Client: My target is a DUF2283 domain-containing protein: MKLEYDKSVDAAYIYLKYPLSDGEVKRSVECKKDIIFDFDDHGKLIGVEILNAKKVLGRKVIAESQTV

My starting antibody Fv is: VH: QVQLVQSGAEVKKPGASVKVSCKASGYTGVRLVFSWVRQAPGQGIEWMGWINEVSGYTNYAQKVQGRVTMTTDRSTSTAYMDLRSLRSDDTAVYYCARHSRLTIFVDNDDDDRDVWGQGTTVTVSS VL: DVVMTQSPLSLPVTLGQPASISCRSSQSVLHSKGYNFLNWFQQRPGQSPRRLIYKASNRDSGVPDRFSGSGSGTDFTLKISRVEAEDVGFYYCMQERTATYTFGGGTKVEIK

Predicted complex (target, then binder):
Amino acid sequence: MKLEYDKSVDAAYIYLKYPLSDGEVKRSVECKKDIIFDFDDHGKLIGVEILNAKKVLGRKVIAESQTV
Amino acid sequence: QVQLVQSGAEVKKPGASVKVSCKASGYTGVRLVFSWVRQAPGQGIEWMGWINEVSGYTNYAQKVQGRVTMTTDRSTSTAYMDLRSLRSDDTAVYYCARHSRLTIFVDNDDDDRDVWGQGTTVTVSS
Amino acid sequence: DVVMTQSPLSLPVTLGQPASISCRSSQSVLHSKGYNFLNWFQQRPGQSPRRLIYKASNRDSGVPDRFSGSGSGTDFTLKISRVEAEDVGFYYCMQERTATYTFGGGTKVEIK
């Protein structure tokens, strides 16, 4: 499991599988305003994107991420 | 199959407001945003802002910050751009575009298709 | 805001000859994962813009292979290997690395 943070857009990603191959995300489900679940073509959850990440996750969690 | 159809041309006086609509048909997907740009006569393209269709988060260009409001209505698949306190230099063709928000986390070529509305002419004159 | 500077502003070209358009950004649009968030758009006279190139070098679906993009960081080039009559119009670079998107000033391509 890996947590990355993109400072330029204030978004974070939780990789349940790392690394992701190009085109591996086949279906995405948006839940609440800030959360997107990404699935492969077998229905497995492979990642989670979090928007507005400073607010949603808090600064302590972001500090533990790999900034990209 | 996706089309964006914008509302018709508008003529306004300085100080008025204009609200341009952009209706998407054949609309599907996630991570989608509507962007609004404008182009004054004989000028280049100026980005005005985008709105995330699901979250409602917006980001506006500094030049129009405070005068613009972008909204969406998911039940009708329509995006709106409301520009207030119009000036003569707001005279332009306004375009909406729907596109997938790019992210460094996920590289999925299927979500990169770029779709534009036909444009809406807004003329601001006294 | 990231300032995008294009050159030349006007580019008259003979049919069948190559064309090259330069774009420079005031800050790097390269991400640490190797993606350049630099797009190229075409706008034919009287039409809406159309994206040609995304991520600096990837052609959109349906874009002829005579169009190619190259560059990284702050310096980018759009090339048309053999200009055709339908290529007349304006070309814009645009960055989306930041939440505030910005366009270059445009380059007019015309047949001389």

How does it sit?

Consultant: Every structure and binding outcome here is computed rather than measured. Binder residues carry HC or LC, for heavy or light chain, and are numbered sequentially along each chain.

In CDR-H3, HC F105 lies against target strand residues, including A11, A12 and Y13. Around it, basic side chains meet target acids: HC R31 pairs with D38 and E49, HC R101 with E49, LC K33 with E4, and LC R97 with D6.

Client: HC F105 also touches target E4, D6 and E49. How does the HC F105L variant compare with the start, our first reference?

Consultant: It is predicted to bind about as the reference does, so the edit is not kept. Leucine covers only target Y13 and Y15, though a new salt bridge from HC R74 to target E30 may compensate.

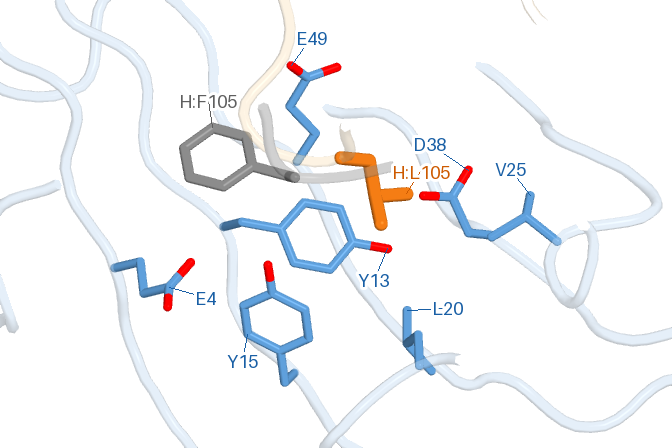
HC F105L, with the old side chain gray, the new one orange, and target residues including Y13 and Y15 blue. In every panel, a dashed line is a polar contact in that particular model; a bond that most other predictions lack is treated as absent in the text.

Client: LC Y35, in CDR-L1, grazes target D22. How does LC Y35K look?

Consultant: Promising: predicted binding improves, and this becomes the reference. The lysine makes no stable contact, but its charge may suit the nearby acid. Elsewhere, HC N52 gains a hydrogen bond to target E30.

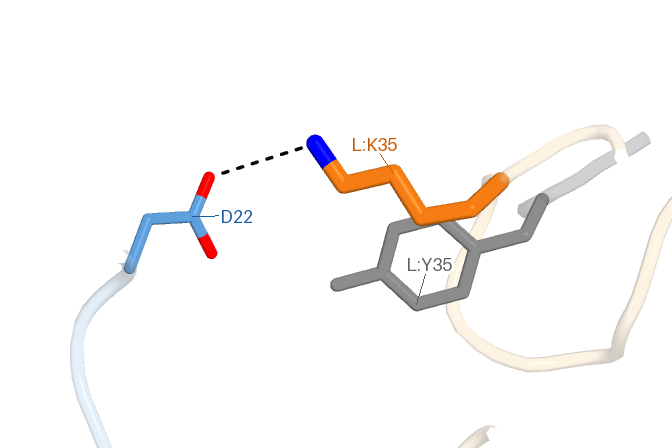
LC Y35K with target D22.

Client: HC R101 touches target E49 and L51, HC S100 has no firm contact, and LC T98 brushes target S8 and V9. Do HC S100G, HC R101Y and LC T98Q compromise binding?

Consultant: Yes, severely, in the prediction. Tyrosine hydrogen-bonds to target E49 but gives up the salt bridge and the L51 contact, while LC R97 loses its bridge to target D6. Lost charge pairing is a plausible cause, though no edit is isolated.

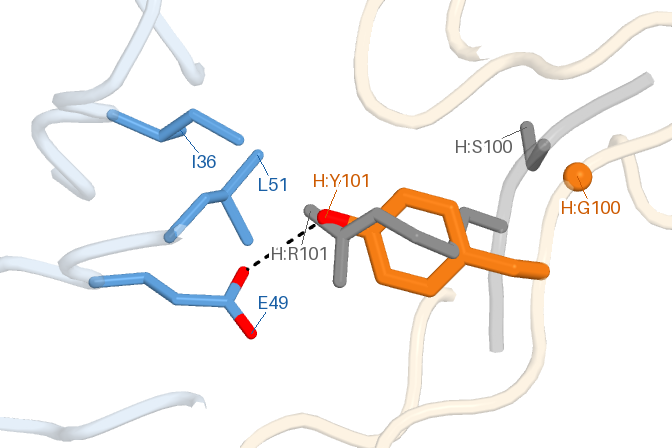
HC R101Y and HC S100G with target I36, E49 and L51.

Client: HC R31, in CDR-H1, bridges target D38 and E49, and LC A99 skims target S8 and V9. Is HC R31K with LC A99S bad news?

Consultant: Yes, very bad news for predicted binding. Neither new residue holds a contact, the binder shifts, and HC T103 loses its hydrogen bond to target E49. Lysine may span two acids less readily than arginine, but either edit could contribute.

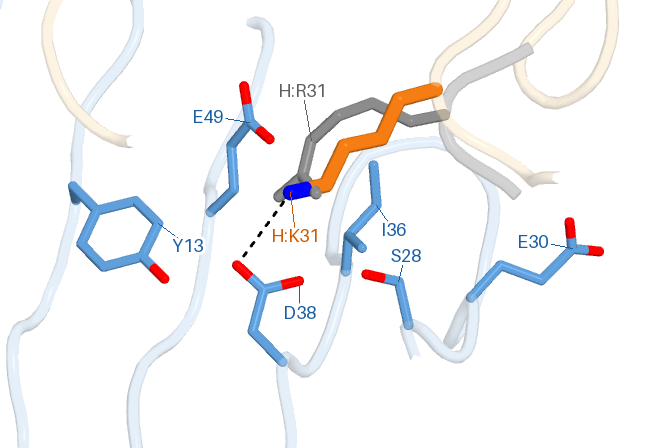
HC R31K with target residues including D38 and E49.

Client: HC R31 holds those acids, HC T103 bonds to target E49, and HC N108 grazes target G23 and V25. Is a variant with HC R31Y, HC T103S and HC N108S a stronger binder?

Consultant: No, it is predicted to be weaker. In a shifted pose, HC S103 keeps the bond and HC S108 rests on target V25, but the tyrosine only brushes target K33. The missing salt bridges may explain the decline.

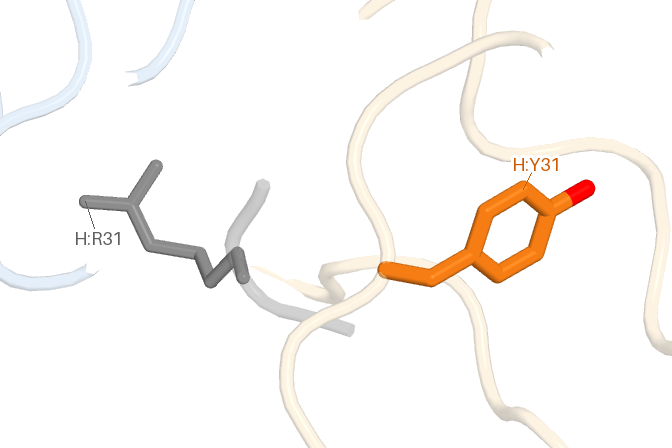
HC R31Y, with the old binder laid onto the new pose and no target residue close enough to draw.

Client: HC F105 now contacts target E4, D6, A11, A12, Y13, Y15 and E49. With LC Y35K in place, would HC F105L change binding?

Consultant: Yes, it is expected to bind far more weakly. Leucine again reaches only target Y13 and Y15, but now HC T103 also releases target E49, and HC I104 leaves target D6 and V68. The cost of losing the ring seems to depend on how its neighbours settle.

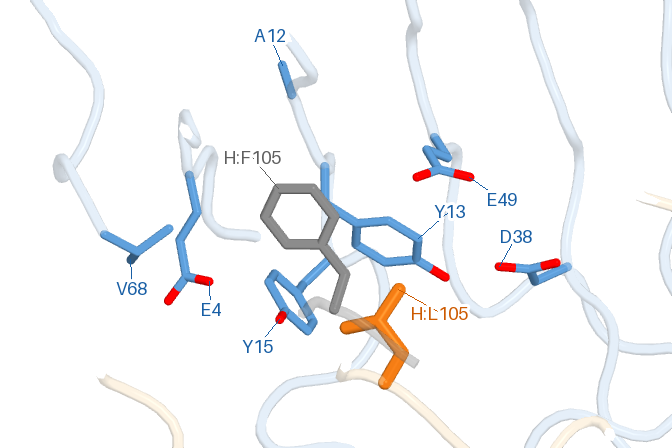
HC F105L with target residues including Y13, Y15 and E49.

Client: HC R101 pairs with target E49, and HC F105 covers that broad patch. Describe how HC R101K with HC F105K binds.

Consultant: Far more weakly than the reference, as modelled. HC K101 finds no lasting partner and HC K105 touches only target Y13. Positive charge alone apparently cannot replace the shapes of these side chains.

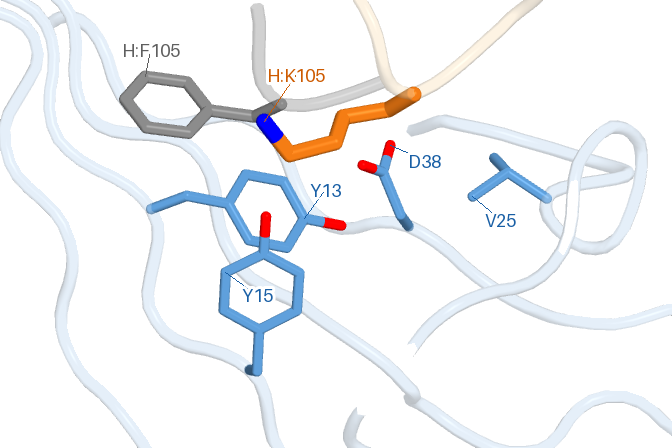
HC F105K with target residues including Y13 and Y15, the old binder laid onto the new pose.

Client: HC T103 and HC F105 both contact target E49. How does HC T103F with HC F105R look?

Consultant: Very poor; predicted binding deteriorates sharply. No reliable pose emerges, so contacts cannot explain the loss.

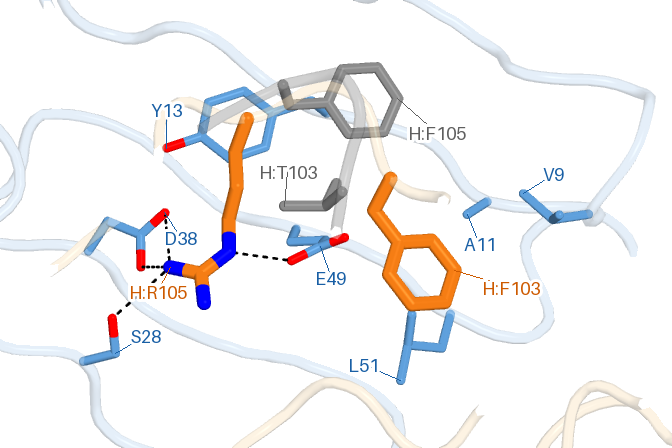
HC T103F and HC F105R with target residues including A11, Y13 and E49.

Client: HC R31 pairs with target D38 and E49, HC I104 touches target D6 and V68, and HC V106 lies on target Y13 and V25. Do HC R31K, HC I104H and HC V106I compromise binding?

Consultant: No, the prediction roughly matches the reference, which stays. The lysine and histidine lose their contacts, while isoleucine keeps valine's partners. Gains elsewhere, including HC L32 against target I36, may compensate. Losing the HC R31 bridges is therefore not always costly overall.

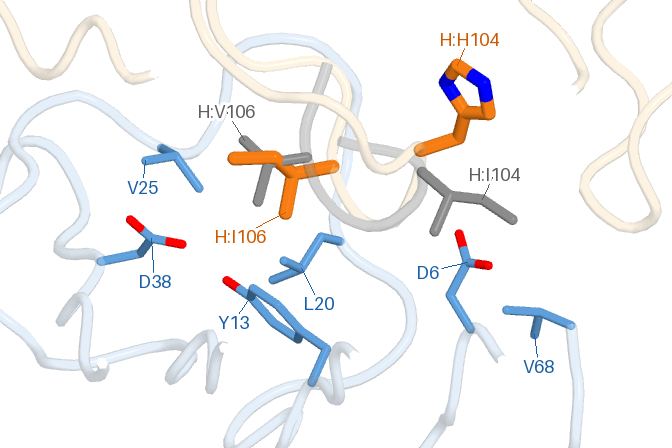
HC I104H and HC V106I with target residues including D6, Y13, V25 and V68.

Client: HC T103 bonds to target E49, and LC K33 pairs with target E4. Is HC T103F with LC K33R bad news?

Consultant: Yes, computed binding falls steeply. Phenylalanine lies against target Y13 and E49 without the hydrogen bond, and arginine bonds to target Y15 instead of bridging E4. Depriving these acids of polar partners probably hurts, though the edits cannot be separated.

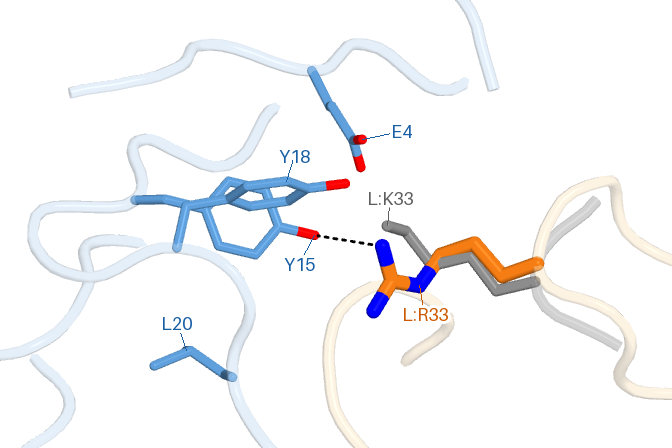
LC K33R with target E4, Y15, Y18 and L20.

Client: Take HC R31, the partner of target D38 and E49, on its own. Is the HC R31E variant a stronger binder?

Consultant: No, it is predicted to be far weaker. Its pose is uncertain, but a glutamate facing those acids would probably be repelled.

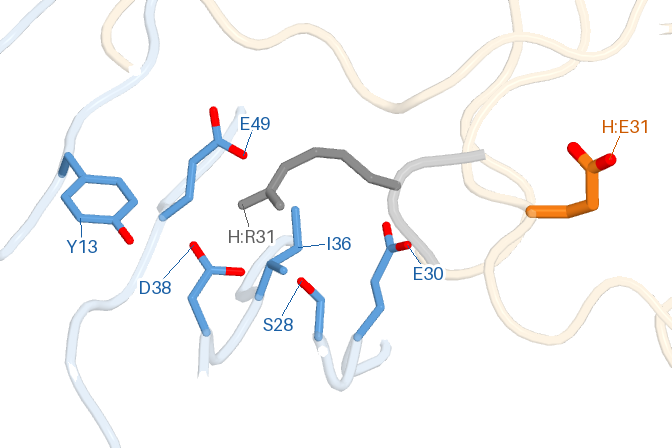
HC R31E laid onto the earlier design's pose, with target residues including D38 and E49.

Client: HC S55, in CDR-H2, has no firm contact in the reference, and HC V106 touches target Y13 and V25. Would HC S55Q with HC V106I bind any differently?

Consultant: Yes, more strongly by prediction, and both edits join the reference. Glutamine hydrogen-bonds to the backbone of target K33 and lies against that residue and L51, while isoleucine keeps the same partners. Glutamine's longer reach is a likely benefit, though the extra bulk of isoleucine may help too.

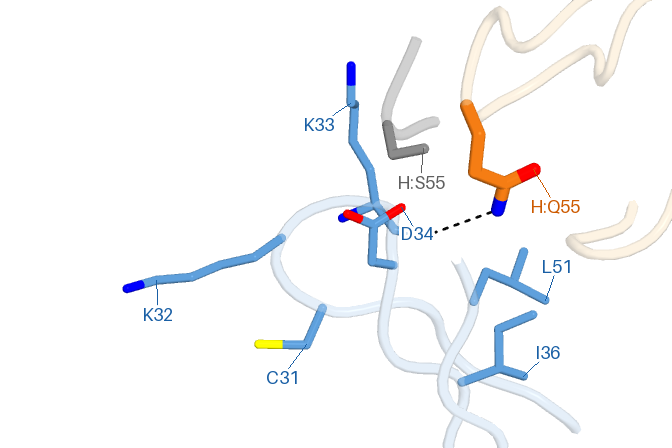
HC S55Q with target residues including K33, D34 and L51.

Client: HC D110, in CDR-H3, just reaches target K26. How does the HC D110E variant compare?

Consultant: It is modelled to bind much as the reference does, and is not kept. Glutamate forms a salt bridge with target K26, perhaps one that only repays the cost of shedding water.

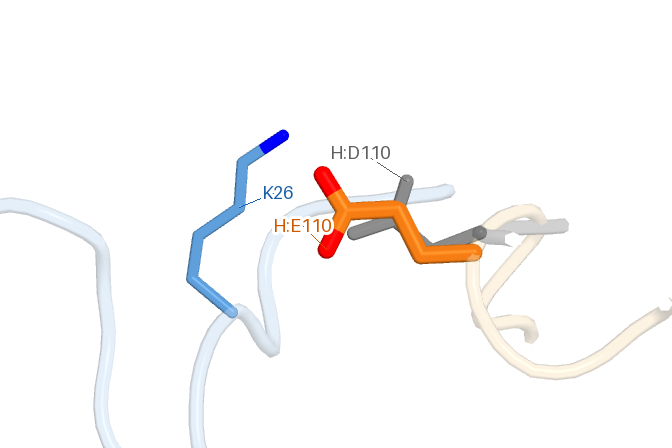
HC D110E with target K26.

Client: HC I106 rests on target Y13 and V25, HC N108 skims target G23 and V25, and LC S32 grazes target V68. How do HC I106V, HC N108D and LC S32D look?

Consultant: Poor; predicted binding deteriorates greatly. The binder moves, and although valine keeps the same partners, neither aspartate finds one. Added negative charge may be unwelcome on this acidic surface, but the return to valine could also matter.

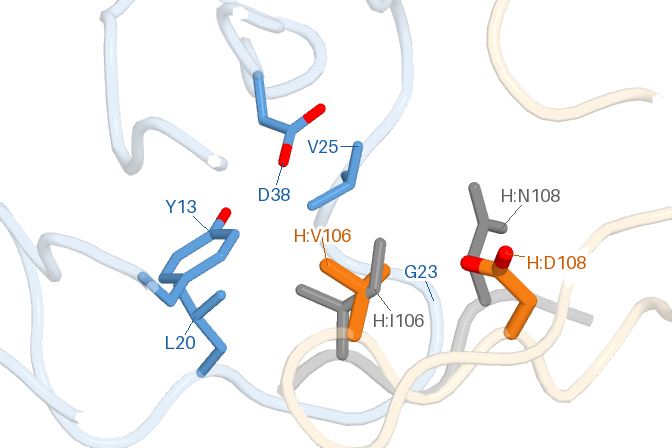
HC I106V and HC N108D with target residues including Y13, G23 and V25.

Client: HC D110 brushes target K26, LC H31 hydrogen-bonds to target D6, and LC T100 has no stable contact. Do HC D110H, LC H31N and LC T100P compromise binding?

Consultant: No, they are a predicted improvement, and all enter the reference. None of the new residues holds a target contact, so the gain has no direct explanation. Removing an acid or stiffening CDR-L3 with proline might help.

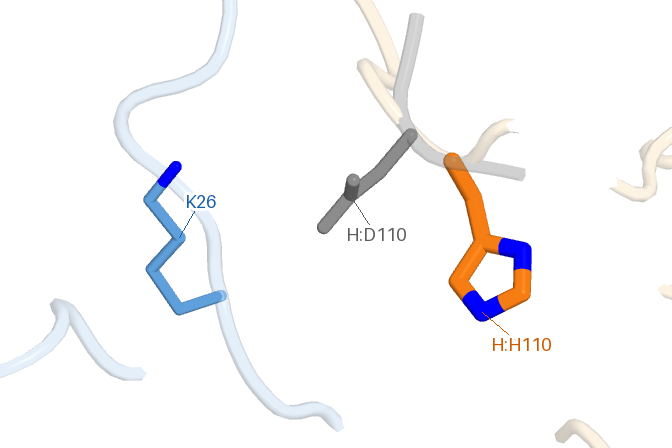
HC D110H with target K26.

Client: LC S32 lightly touches target V68. Is LC S32F bad news?

Consultant: Yes, predicted binding weakens, and the reference stays. The ring does settle against target V68, so the contacts leave this loss unexplained.

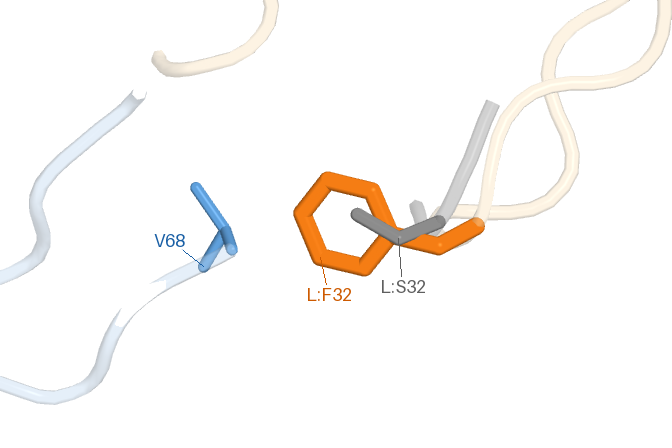
LC S32F with target V68.

Client: Which design comes out best?

Consultant: The one carrying HC S55Q, HC V106I, HC D110H, LC H31N, LC Y35K and LC T100P. It is predicted to bind far better than the start, with a confidently modelled interface: VH: QVQLVQSGAEVKKPGASVKVSCKASGYTGVRLVFSWVRQAPGQGIEWMGWINEVQGYTNYAQKVQGRVTMTTDRSTSTAYMDLRSLRSDDTAVYYCARHSRLTIFIDNDHDDRDVWGQGTTVTVSS VL: DVVMTQSPLSLPVTLGQPASISCRSSQSVLNSKGKNFLNWFQQRPGQSPRRLIYKASNRDSGVPDRFSGSGSGTDFTLKISRVEAEDVGFYYCMQERTAPYTFGGGTKVEIK

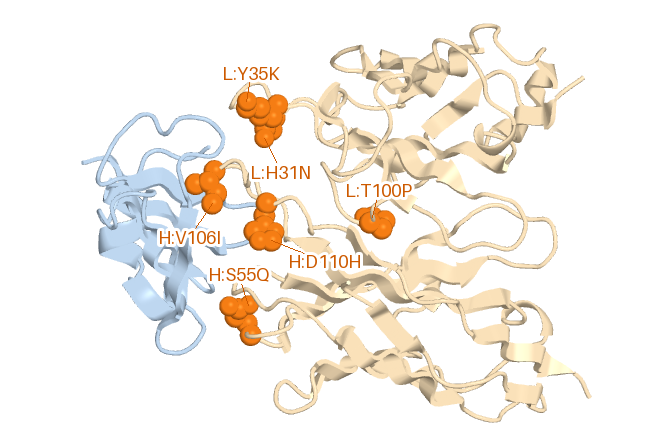
The final complex, with the target pale blue, the binder pale orange, and side chains that differ from the start as orange spheres.

Client: What does this target want from a binder?

Consultant: The predictions favor a hydrophobic centre surrounded by well-placed positive charges. At the centre, they favor an aromatic ring at HC 105 over target A11, A12 and Y13, flanked by branched hydrophobic residues: HC I104 against target V68, and HC I106 against target Y13 and V25.

Around it, they favor arginine at HC 31 for target D38 and E49, and at HC 101 for target E49. Lysines suit LC 33 and LC 35, which in the final design pair with target E4 and D22 respectively. A glutamine at HC 55 can reach the backbone of target K33. Several of these preferences rest on combined edits, so they remain inferences.

The predictions argue against an acid at HC 31 and, less directly, against acids at HC 108 or LC 32 and a bulky ring at HC 103. Replacing HC F105 or either arginine is risky, even though some backgrounds tolerate leucine at HC 105 or lysine at HC 31. Nor do they reward every added contact: a salt bridge from HC 110 brings no clear gain, and a ring at LC 32 is best avoided.